# Mutating a nanobody against barwin

The target was barwin from Hordeum vulgare.

Target sequence: QQANDVRATYHYYRPAQNNWDLGAPAVSAYCATWDASKPLSWRSKYGWTAFCGPAGPRGQAACGKCLRVTNPATGAQITARIVDQCANGGLDLDWDTVFTKIDTNGIGYQQGHLNVNYQFVDCRD

Starting nanobody, numbered sequentially along the chain: QLQLVESGGGLVQAGGSMRLSCAASRNIGDYLMGWHRQAPGKQRELVAKILLDVTNYADSVKGRFTISRDNTKNTVYLQMNSLKVEDTAVYYCAAKDFLTRAYYWGQGTQVTVSS

Modelled complex:
């Protein structure tokens, strides 16, 4: 599954500061319910994102899956893992581990969001 | 706005049991529901939480406390057994909406465990 021209906002999970703990009080991610006990190598393998569509599984079924996220304005790409829900109709990318990596020209920061393409991919766990 | 109202607190002897209830003003099926407590001079701490059928507990209460919910009554419960003096605190019901990241809190109910 994939989608194009998707709204991607950003959120500050601070994964490294929070020891990649999905259940830490400052993180409190939806997918922590099922994935908090995963080993550090799994939890830190990719940057984090919340996922709310428009194409793909919903709720628990989306947890732990991986997206290749592309900023089409620059061609920058990164793989991110779904750890949370959101309400913006698209993606809510962790600032440190995803958003800044594909906002290489700073325009997303200035506008408060990017428009991205995404594709579900194998996490290679 | 989601409103939460706790009840069931009071005075109980050590070793006793008590059940707290948290009534919600609307359907709570998609919320992370939880109980927190705050003893005098201490930070508020998580006691138990539940999302769907998955529960989690603070180490200090495992085996003694049970969180449950009844979605038909929009109510969450905390069954507290084998109570200790250190369980004395104000107990707060909480709900997290993952879509908006909002937290909602009740006003709290006092639990006092006497030796």
């Amino acid at each position: 599954q994939q989608a194009n021209d998707v709204r991607a906002t950003y959120h500050y999970y601070r994964p490294a500061q929070n020891n990649w703990d999905l259940g830490a009080p400052a993180v409190s991610a939806y997918c922590a319910t099922w994935d908090a006990s995963k080993p550090l190598s799994w939890r830190s393998k990719y940057g984090w994102t919340a996922f709310c569509g428009p194409a793909g599984p919903r709720g628990q079924a989306a947890c732990g899956k991986c997206l290749r996220v592309t900023n089409p304005a620059t061609g920058a790409q990164i793989t991110a893992r779904i750890v949370d829900q959101c309400a913006n109709g698209g993606l809510d990318l962790d600032w440190d581990t995803v958003f800044t990596k594909i906002d290489t020209n700073g325009i997303g920061y200035q506008q408060g969001h990017l428009n991205v393409n995404y594709q579900f991919v194998d996490c290679r766990d | 706005q989601l409103q939460l109202v706790e009840s069931g607190g009071g005075l109980v002897q050590a070793g006793g049991s008590m059940r707290l209830s948290c009534a919600a003003s609307r359907n709570i099926g998609d919320y992370l529901m939880g109980w927190h407590r705050q003893a005098p001079g201490k930070q508020r701490e998580l006691v138990a939480k539940i999302l769907l059928d998955v529960t989690n507990y603070a180490d200090s209460v495992k085996g003694r406390f049970t969180i449950s919910r009844d979605n038909t009554k929009n109510t969450v419960y905390l069954q507290m057994n084998s109570l200790k003096v250190e369980d004395t605190a104000v107990y707060y019901c909480a709900a997290k909406d993952f879509l908006t990241r909002a937290y909602y809190w009740g006003q709290g109910t006092q639990v006092t465990v006497s030796s």

All structures and changes in binding were predicted by computation, and none was checked by experiment.

## Design 1: L to R at position 99

In the binder's CDR3 loop, L99 rested against target Q85. With arginine there, the design was predicted to bind far worse than the starting sequence. No reliable binding arrangement emerged, so one can only infer that a long, charged side chain suited this spot poorly.

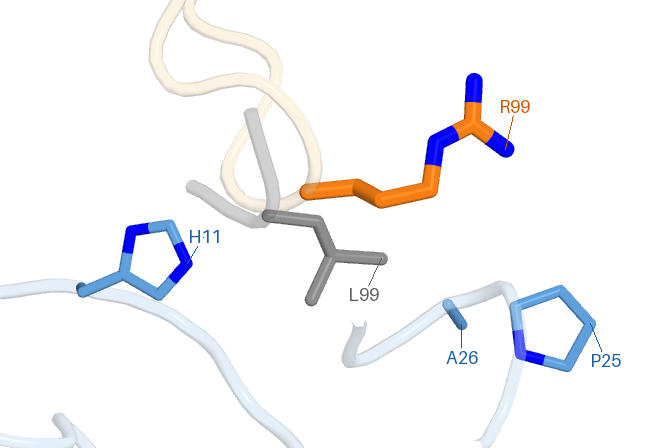
L to R at position 99, old binder overlaid on the new pose, with the old side chain gray, the new one orange and target H11, P25 and A26 blue. Dashes in these pictures mark polar contacts in a single prediction; some don't hold up in repeat predictions, and the text doesn't count them.

## Design 2: R to K at position 101

Binder R101, in CDR3, lay against target H11, hydrogen-bonded to Y13 and formed salt bridges with D84 and D92. Lysine ranked about the same, and the parent sequence was retained. It kept the H11 contact and salt bridges but traded Y13 for the backbone of target Q85, while binder Y103 lost its hydrogen bond to target S28. Preserving the positive charge probably mattered most.

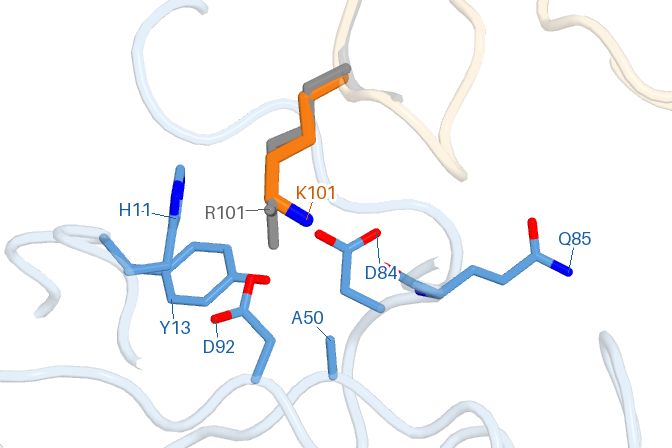
R to K at position 101, with target H11, Y13, D84, Q85 and D92.

## Design 3: L to T at position 32, V to H at position 54

Binder L32, in CDR1, had no lasting target contact, while V54, in CDR2, touched target T33. The pair ranked far lower than the parent sequence and could not be placed with confidence. Histidine may have fitted poorly beside T33, or threonine may have unsettled the binder's loops.

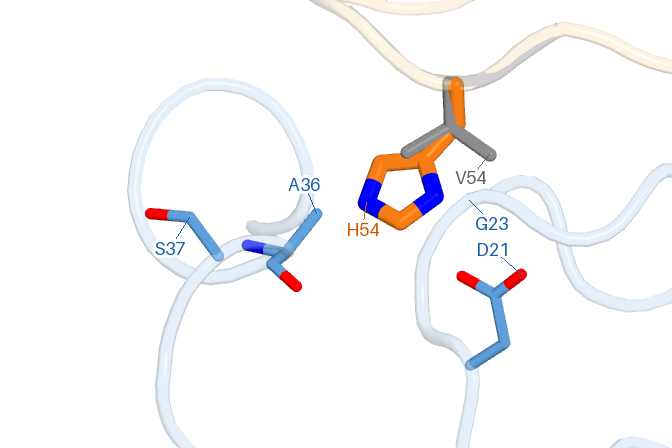
V to H at position 54, old binder overlaid on the new pose, with target D21, G23, A36 and S37.

## Design 4: G to A at position 29, T to V at position 100

Neither binder G29, in CDR1, nor T100, in CDR3, touched the target consistently. The design was predicted to bind better, and both mutations entered the parent sequence. The new residues made no steady contacts either, leaving the gain unexplained. Alanine restricts the backbone and valine removes a hydroxyl, so either might have favored a useful loop shape.

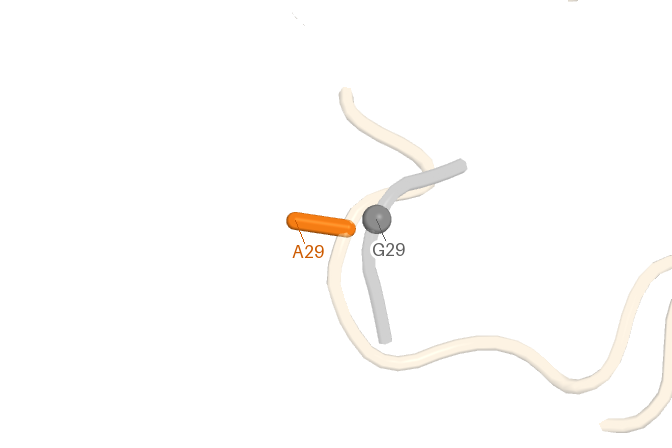
G to A at binder position 29, with no target residue close enough to draw.

## Design 5: V to T at position 54, L to P at position 99

Binder V54 and L99 contacted target T33 and Q85, respectively. Replacing both gave a design that ranked far lower than the parent sequence. The nanobody sat differently: T54 met target W95 and Y109, with a backbone hydrogen bond to the latter, and P99 only grazed target H11 and A26. Proline may have distorted CDR3, although its effect was not isolated.

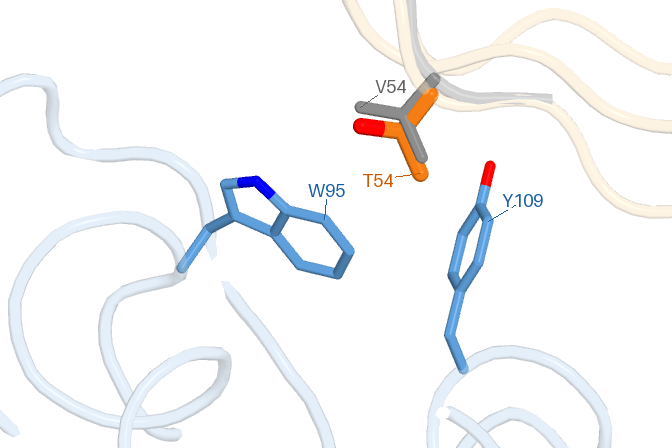
V to T at position 54, old binder overlaid on the new pose, with target W95 and Y109.

## Design 6: K to Y at position 96, L to M at position 99

In CDR3, K96 hydrogen-bonded to the side chain and backbone of target S28, and L99 touched target Q85. This design was predicted to bind worse than the parent sequence. Y96 leaned on S28 without hydrogen bonding, and M99 shifted to target C86 and A87. The lost polar interactions were a plausible cause, though methionine may have contributed.

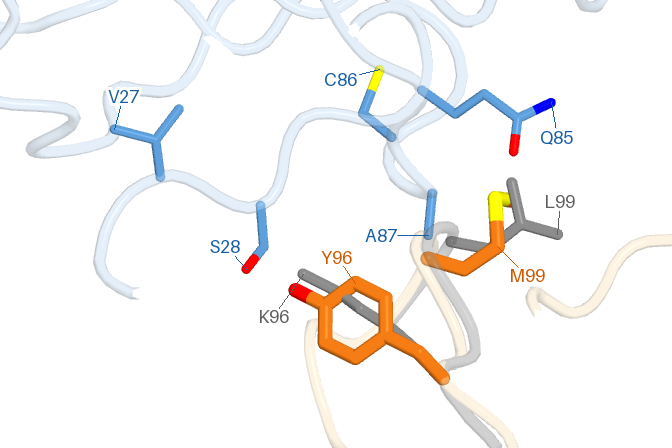
K to Y at position 96 and L to M at position 99, with target S28, Q85, C86 and A87.

## Design 7: F to G at position 98

The ring of binder F98, in CDR3, lay against target A29 and Y30. Glycine ranked far lower than the parent sequence and yielded no dependable model of the complex. Removing the ring probably cost packing surface and loosened the loop.

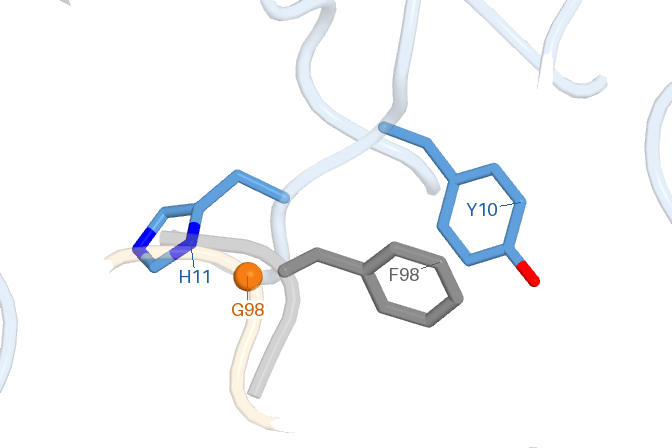
F to G at position 98, old binder overlaid on the new pose, with target Y10 and H11.

## Design 8: K to F at position 96

Binder K96, the hydrogen-bonding partner of target S28, was now changed alone. The design was predicted to bind far worse than the parent sequence. F96 merely rested on S28, binder V54 gained contact with target W34, and binder L99 moved from target Q85 to C86. As with tyrosine, an aromatic contact apparently could not replace lysine's hydrogen bonds.

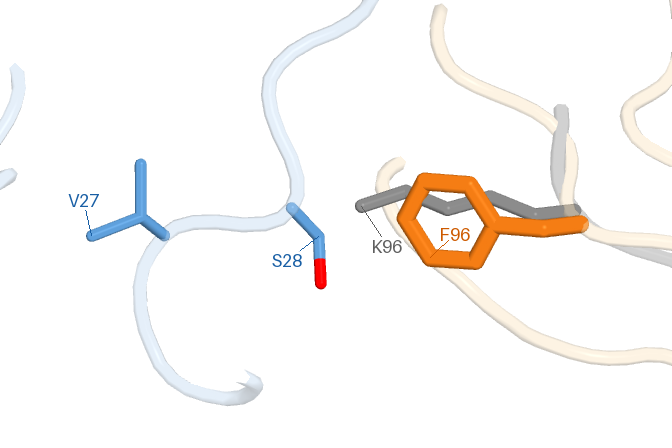
K to F at position 96, with target V27 and S28.

## Design 9: V to Q at position 54

Binder V54 sat against T33, in a target helix. Glutamine ranked lower than the parent sequence. It still touched T33, so the contacts did not explain the drop. A compact, nonpolar side chain may have suited threonine's methyl group better than a flexible, polar one.

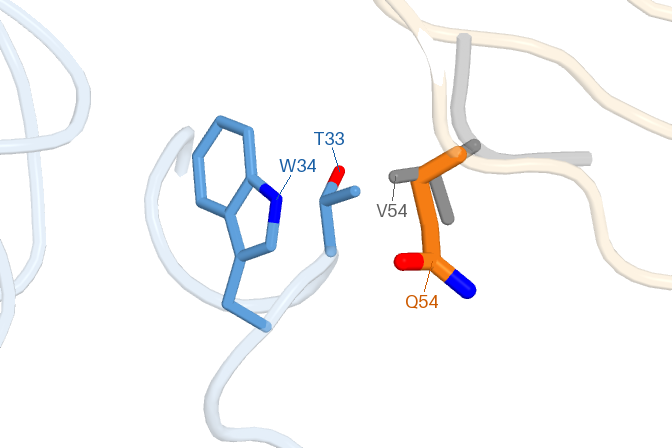
V to Q at position 54, with target T33 and W34.

## Design 10: F to L at position 98

Binder F98 covered target A29 and Y30. With leucine in its place, the design was predicted to bind far worse than the parent sequence, and its position on the target was uncertain. Together with the glycine result, this suggested that the site needed a broad, flat ring and that hydrophobicity alone was insufficient.

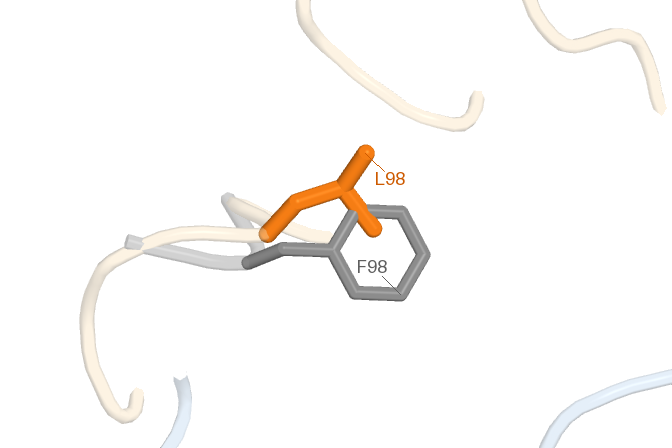
F to L at position 98, old binder overlaid on the new pose, with no target residue in drawing range.

## Design 11: D to G at position 53, V to T at position 100

Neither binder D53, in CDR2, nor V100 had a stable target partner. Introducing glycine and restoring the original threonine gave a design that ranked lower than the parent sequence. Both positions still lacked steady contacts. Elsewhere, binder K96 and F98 gained packing against target S28 and Q85, respectively, and the backbones of binder L99 and target A87 formed a hydrogen bond. These additions did not account for the decline.

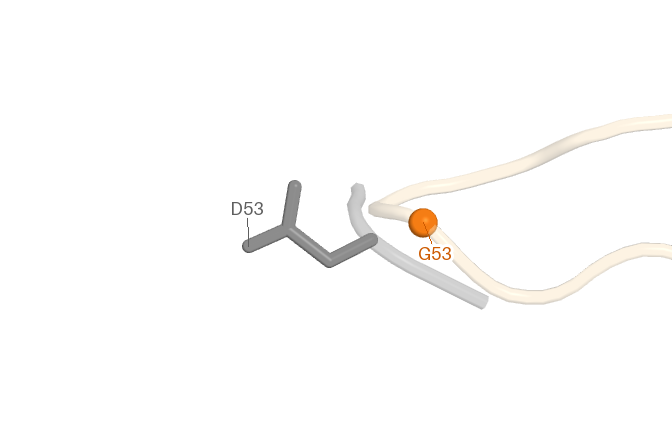
D to G at position 53, with no target residue near enough to show.

## Design 12: L to I at position 51, V to G at position 54

In CDR2, L51 nestled among target Y30, T33 and W34, and V54 also touched T33. The design was predicted to bind far worse than the parent sequence, with no convincing placement on the target. Isoleucine's different branching or the loss of valine's side chain could each have spoiled the fit to this largely hydrophobic helical patch.

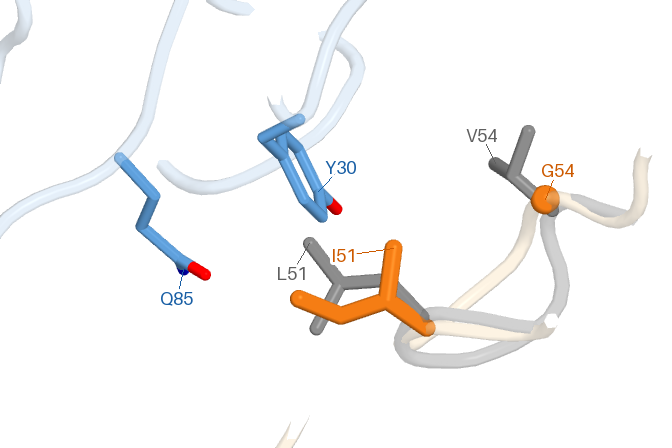
L to I at position 51 and V to G at position 54, old binder overlaid on the new pose, with target Y30 and Q85.

## Design 13: L to F at position 52, R to K at position 101

Binder L52, in CDR2, touched target W34, while R101 engaged target H11, Y13, D84 and D92. The combination ranked lower than the parent sequence. F52 reached target Y30 as well as W34, and K101 repeated its contacts from design 2. Binder K96 added packing with target S28, and binder L99 a backbone hydrogen bond with target A87. Lysine had been neutral earlier, making phenylalanine's bulk a suspect, but that comparison involved a different parent sequence.

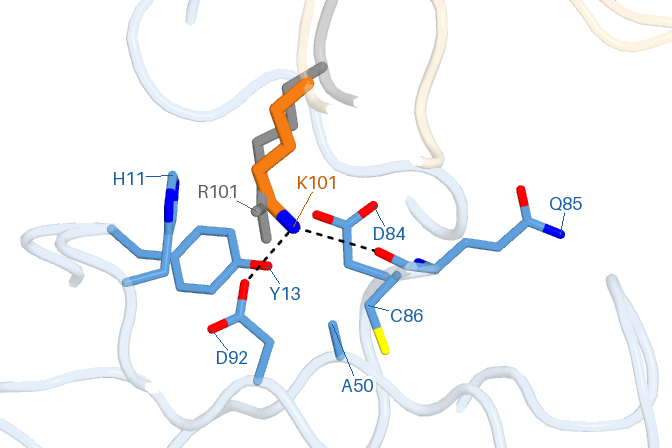
R to K at position 101, with target H11, Y13, D84, Q85 and D92.

## Design 14: Y to L at position 31, D to G at position 53

Binder Y31, in CDR1, and D53 both lacked persistent target contacts. The design ranked level with the parent sequence and was not adopted. Neither new residue found a partner, although the backbone hydrogen bond between binder L99 and target A87 reappeared. The mutations could have been individually neutral or could have offset each other.

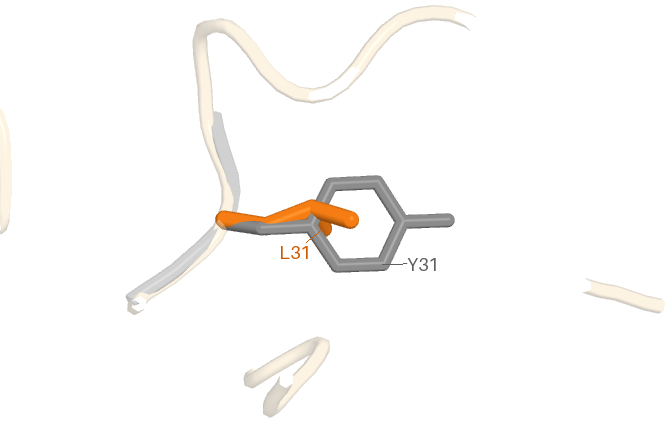
Y to L at position 31, with no target residue within drawing distance.

## Design 15: Y to L at position 31

Binder Y31, which made no steady target contact, was next replaced alone. The design was predicted to bind slightly better and became the parent sequence. L31 had no regular partner either, so any benefit was presumably indirect. By comparison, glycine at position 53 appeared to have carried a small cost in design 14.

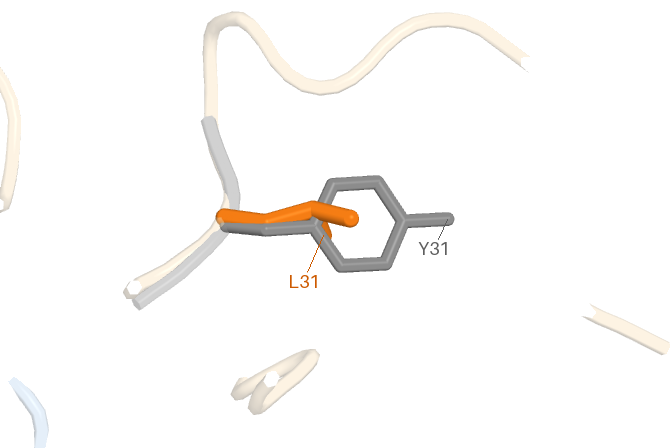
Y to L at position 31, with no target residue close enough to appear.

## Design 16: L to Y at position 51, R to G at position 101

Binder L51 contacted target Y30, T33 and W34. R101 hydrogen-bonded to target H11 and Y13, lay against H11 and paired with D84 and D92. The design ranked far lower than the parent sequence and gave no trustworthy complex. Glycine could not supply the salt bridges, and tyrosine may have crowded the helical patch, but their effects could not be separated.

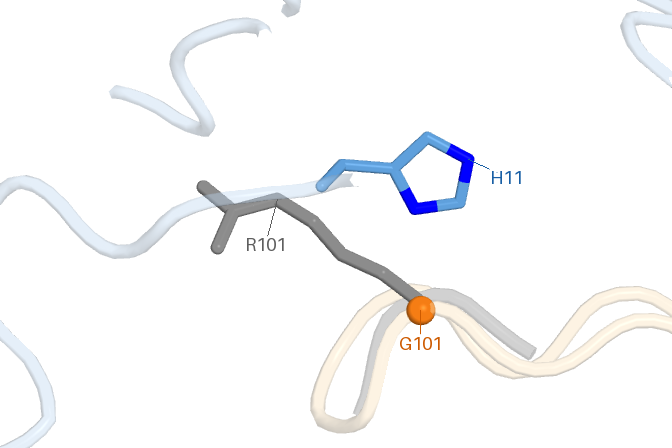
R to G at position 101, old binder overlaid on the new pose, with target H11.

## Design 17: D to T at position 53

Binder D53 lay between contacting residues of CDR2 without steadily touching the target itself. The threonine design was predicted to bind far worse than the parent sequence and had no well-defined binding mode. Contacts offered no explanation. Aspartate and glycine both tolerate tight turns better than branched threonine does, so loop geometry might explain why glycine had seemed less costly.

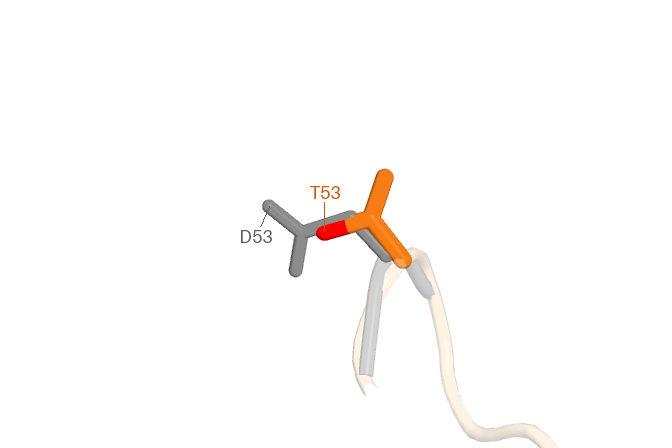
D to T at position 53, old binder overlaid on the new pose, with no target residue near enough to draw.

## Design 18: L to S at position 52, F to Y at position 98

Binder L52 rested on target W34, and F98 on target A29 and Y30. Predicted binding was essentially unchanged, and the parent sequence was kept. S52 only brushed W34, whereas Y98 preserved the ring's contacts. This fitted a need for an aromatic residue at position 98 and suggested that close packing at position 52 was less important.

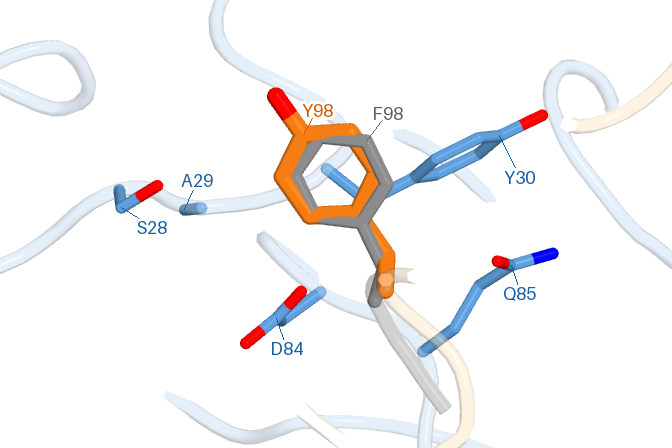
F to Y at position 98, with target S28, A29, Y30, D84 and Q85.

## Design 19: Y to E at position 103

Binder Y103, in CDR3, had initially hydrogen-bonded to target S28 but only skimmed it in the current parent sequence. Glutamate ranked slightly higher and was kept. E103 made no lasting target contact, so the small gain had no direct explanation. A charged side chain may simply have suited a position facing water.

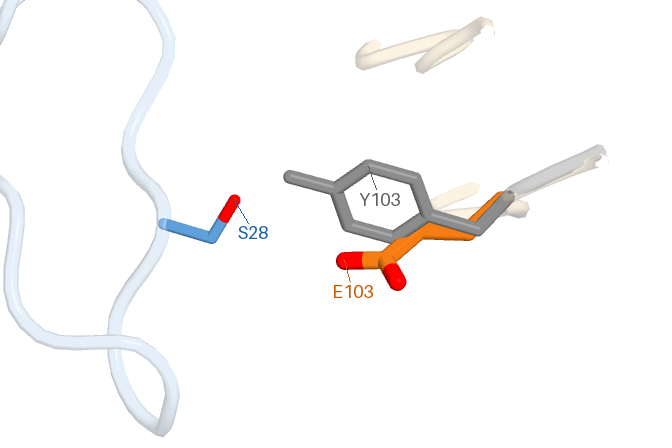
Y to E at position 103, with target S28.

## The resulting nanobody

Design 19 was the best overall. It carried G to A at position 29, Y to L at position 31, T to V at position 100 and Y to E at position 103. It was predicted to bind far better than the starting nanobody, with moderate confidence in the modelled interface.

Final sequence: QLQLVESGGGLVQAGGSMRLSCAASRNIADLLMGWHRQAPGKQRELVAKILLDVTNYADSVKGRFTISRDNTKNTVYLQMNSLKVEDTAVYYCAAKDFLVRAEYWGQGTQVTVSS

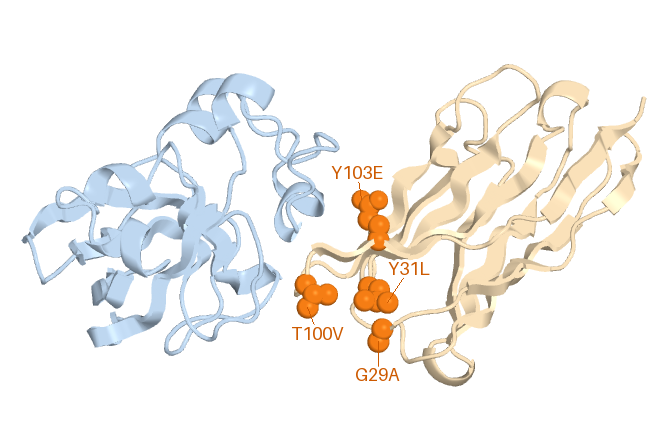
The whole final complex, with the target pale blue, the binder pale orange and side chains that differ from the start as orange spheres.

## What barwin wanted from a binder

In CDR3, the predictions favored a positive charge at position 101, facing target D84 and D92 beside H11 and Y13. Arginine served, and lysine alone did about as well. They also favored a hydrogen-bonding lysine at position 96 for target S28, an aromatic ring at position 98 against target A29 and Y30, and leucine at position 99 against target Q85.

In CDR2, the predictions favored aliphatic side chains on the target's helical patch: leucine at position 51 against Y30, T33 and W34, and valine at position 54 against T33. Position 51 was only ever changed alongside another, so its preference was less certain. Leucine at position 52 met target W34, although serine was tolerated in combination with binder Y98.

The single mutations argued against phenylalanine at binder position 96, glycine or leucine at 98, arginine at 99, glutamine at 54 and threonine at 53. Extra contacts did not ensure a higher rank. The predicted gains all came from keeping the main contact residues and adjusting loop positions with little or no direct contact, which ended as binder A29, L31, V100 and E103.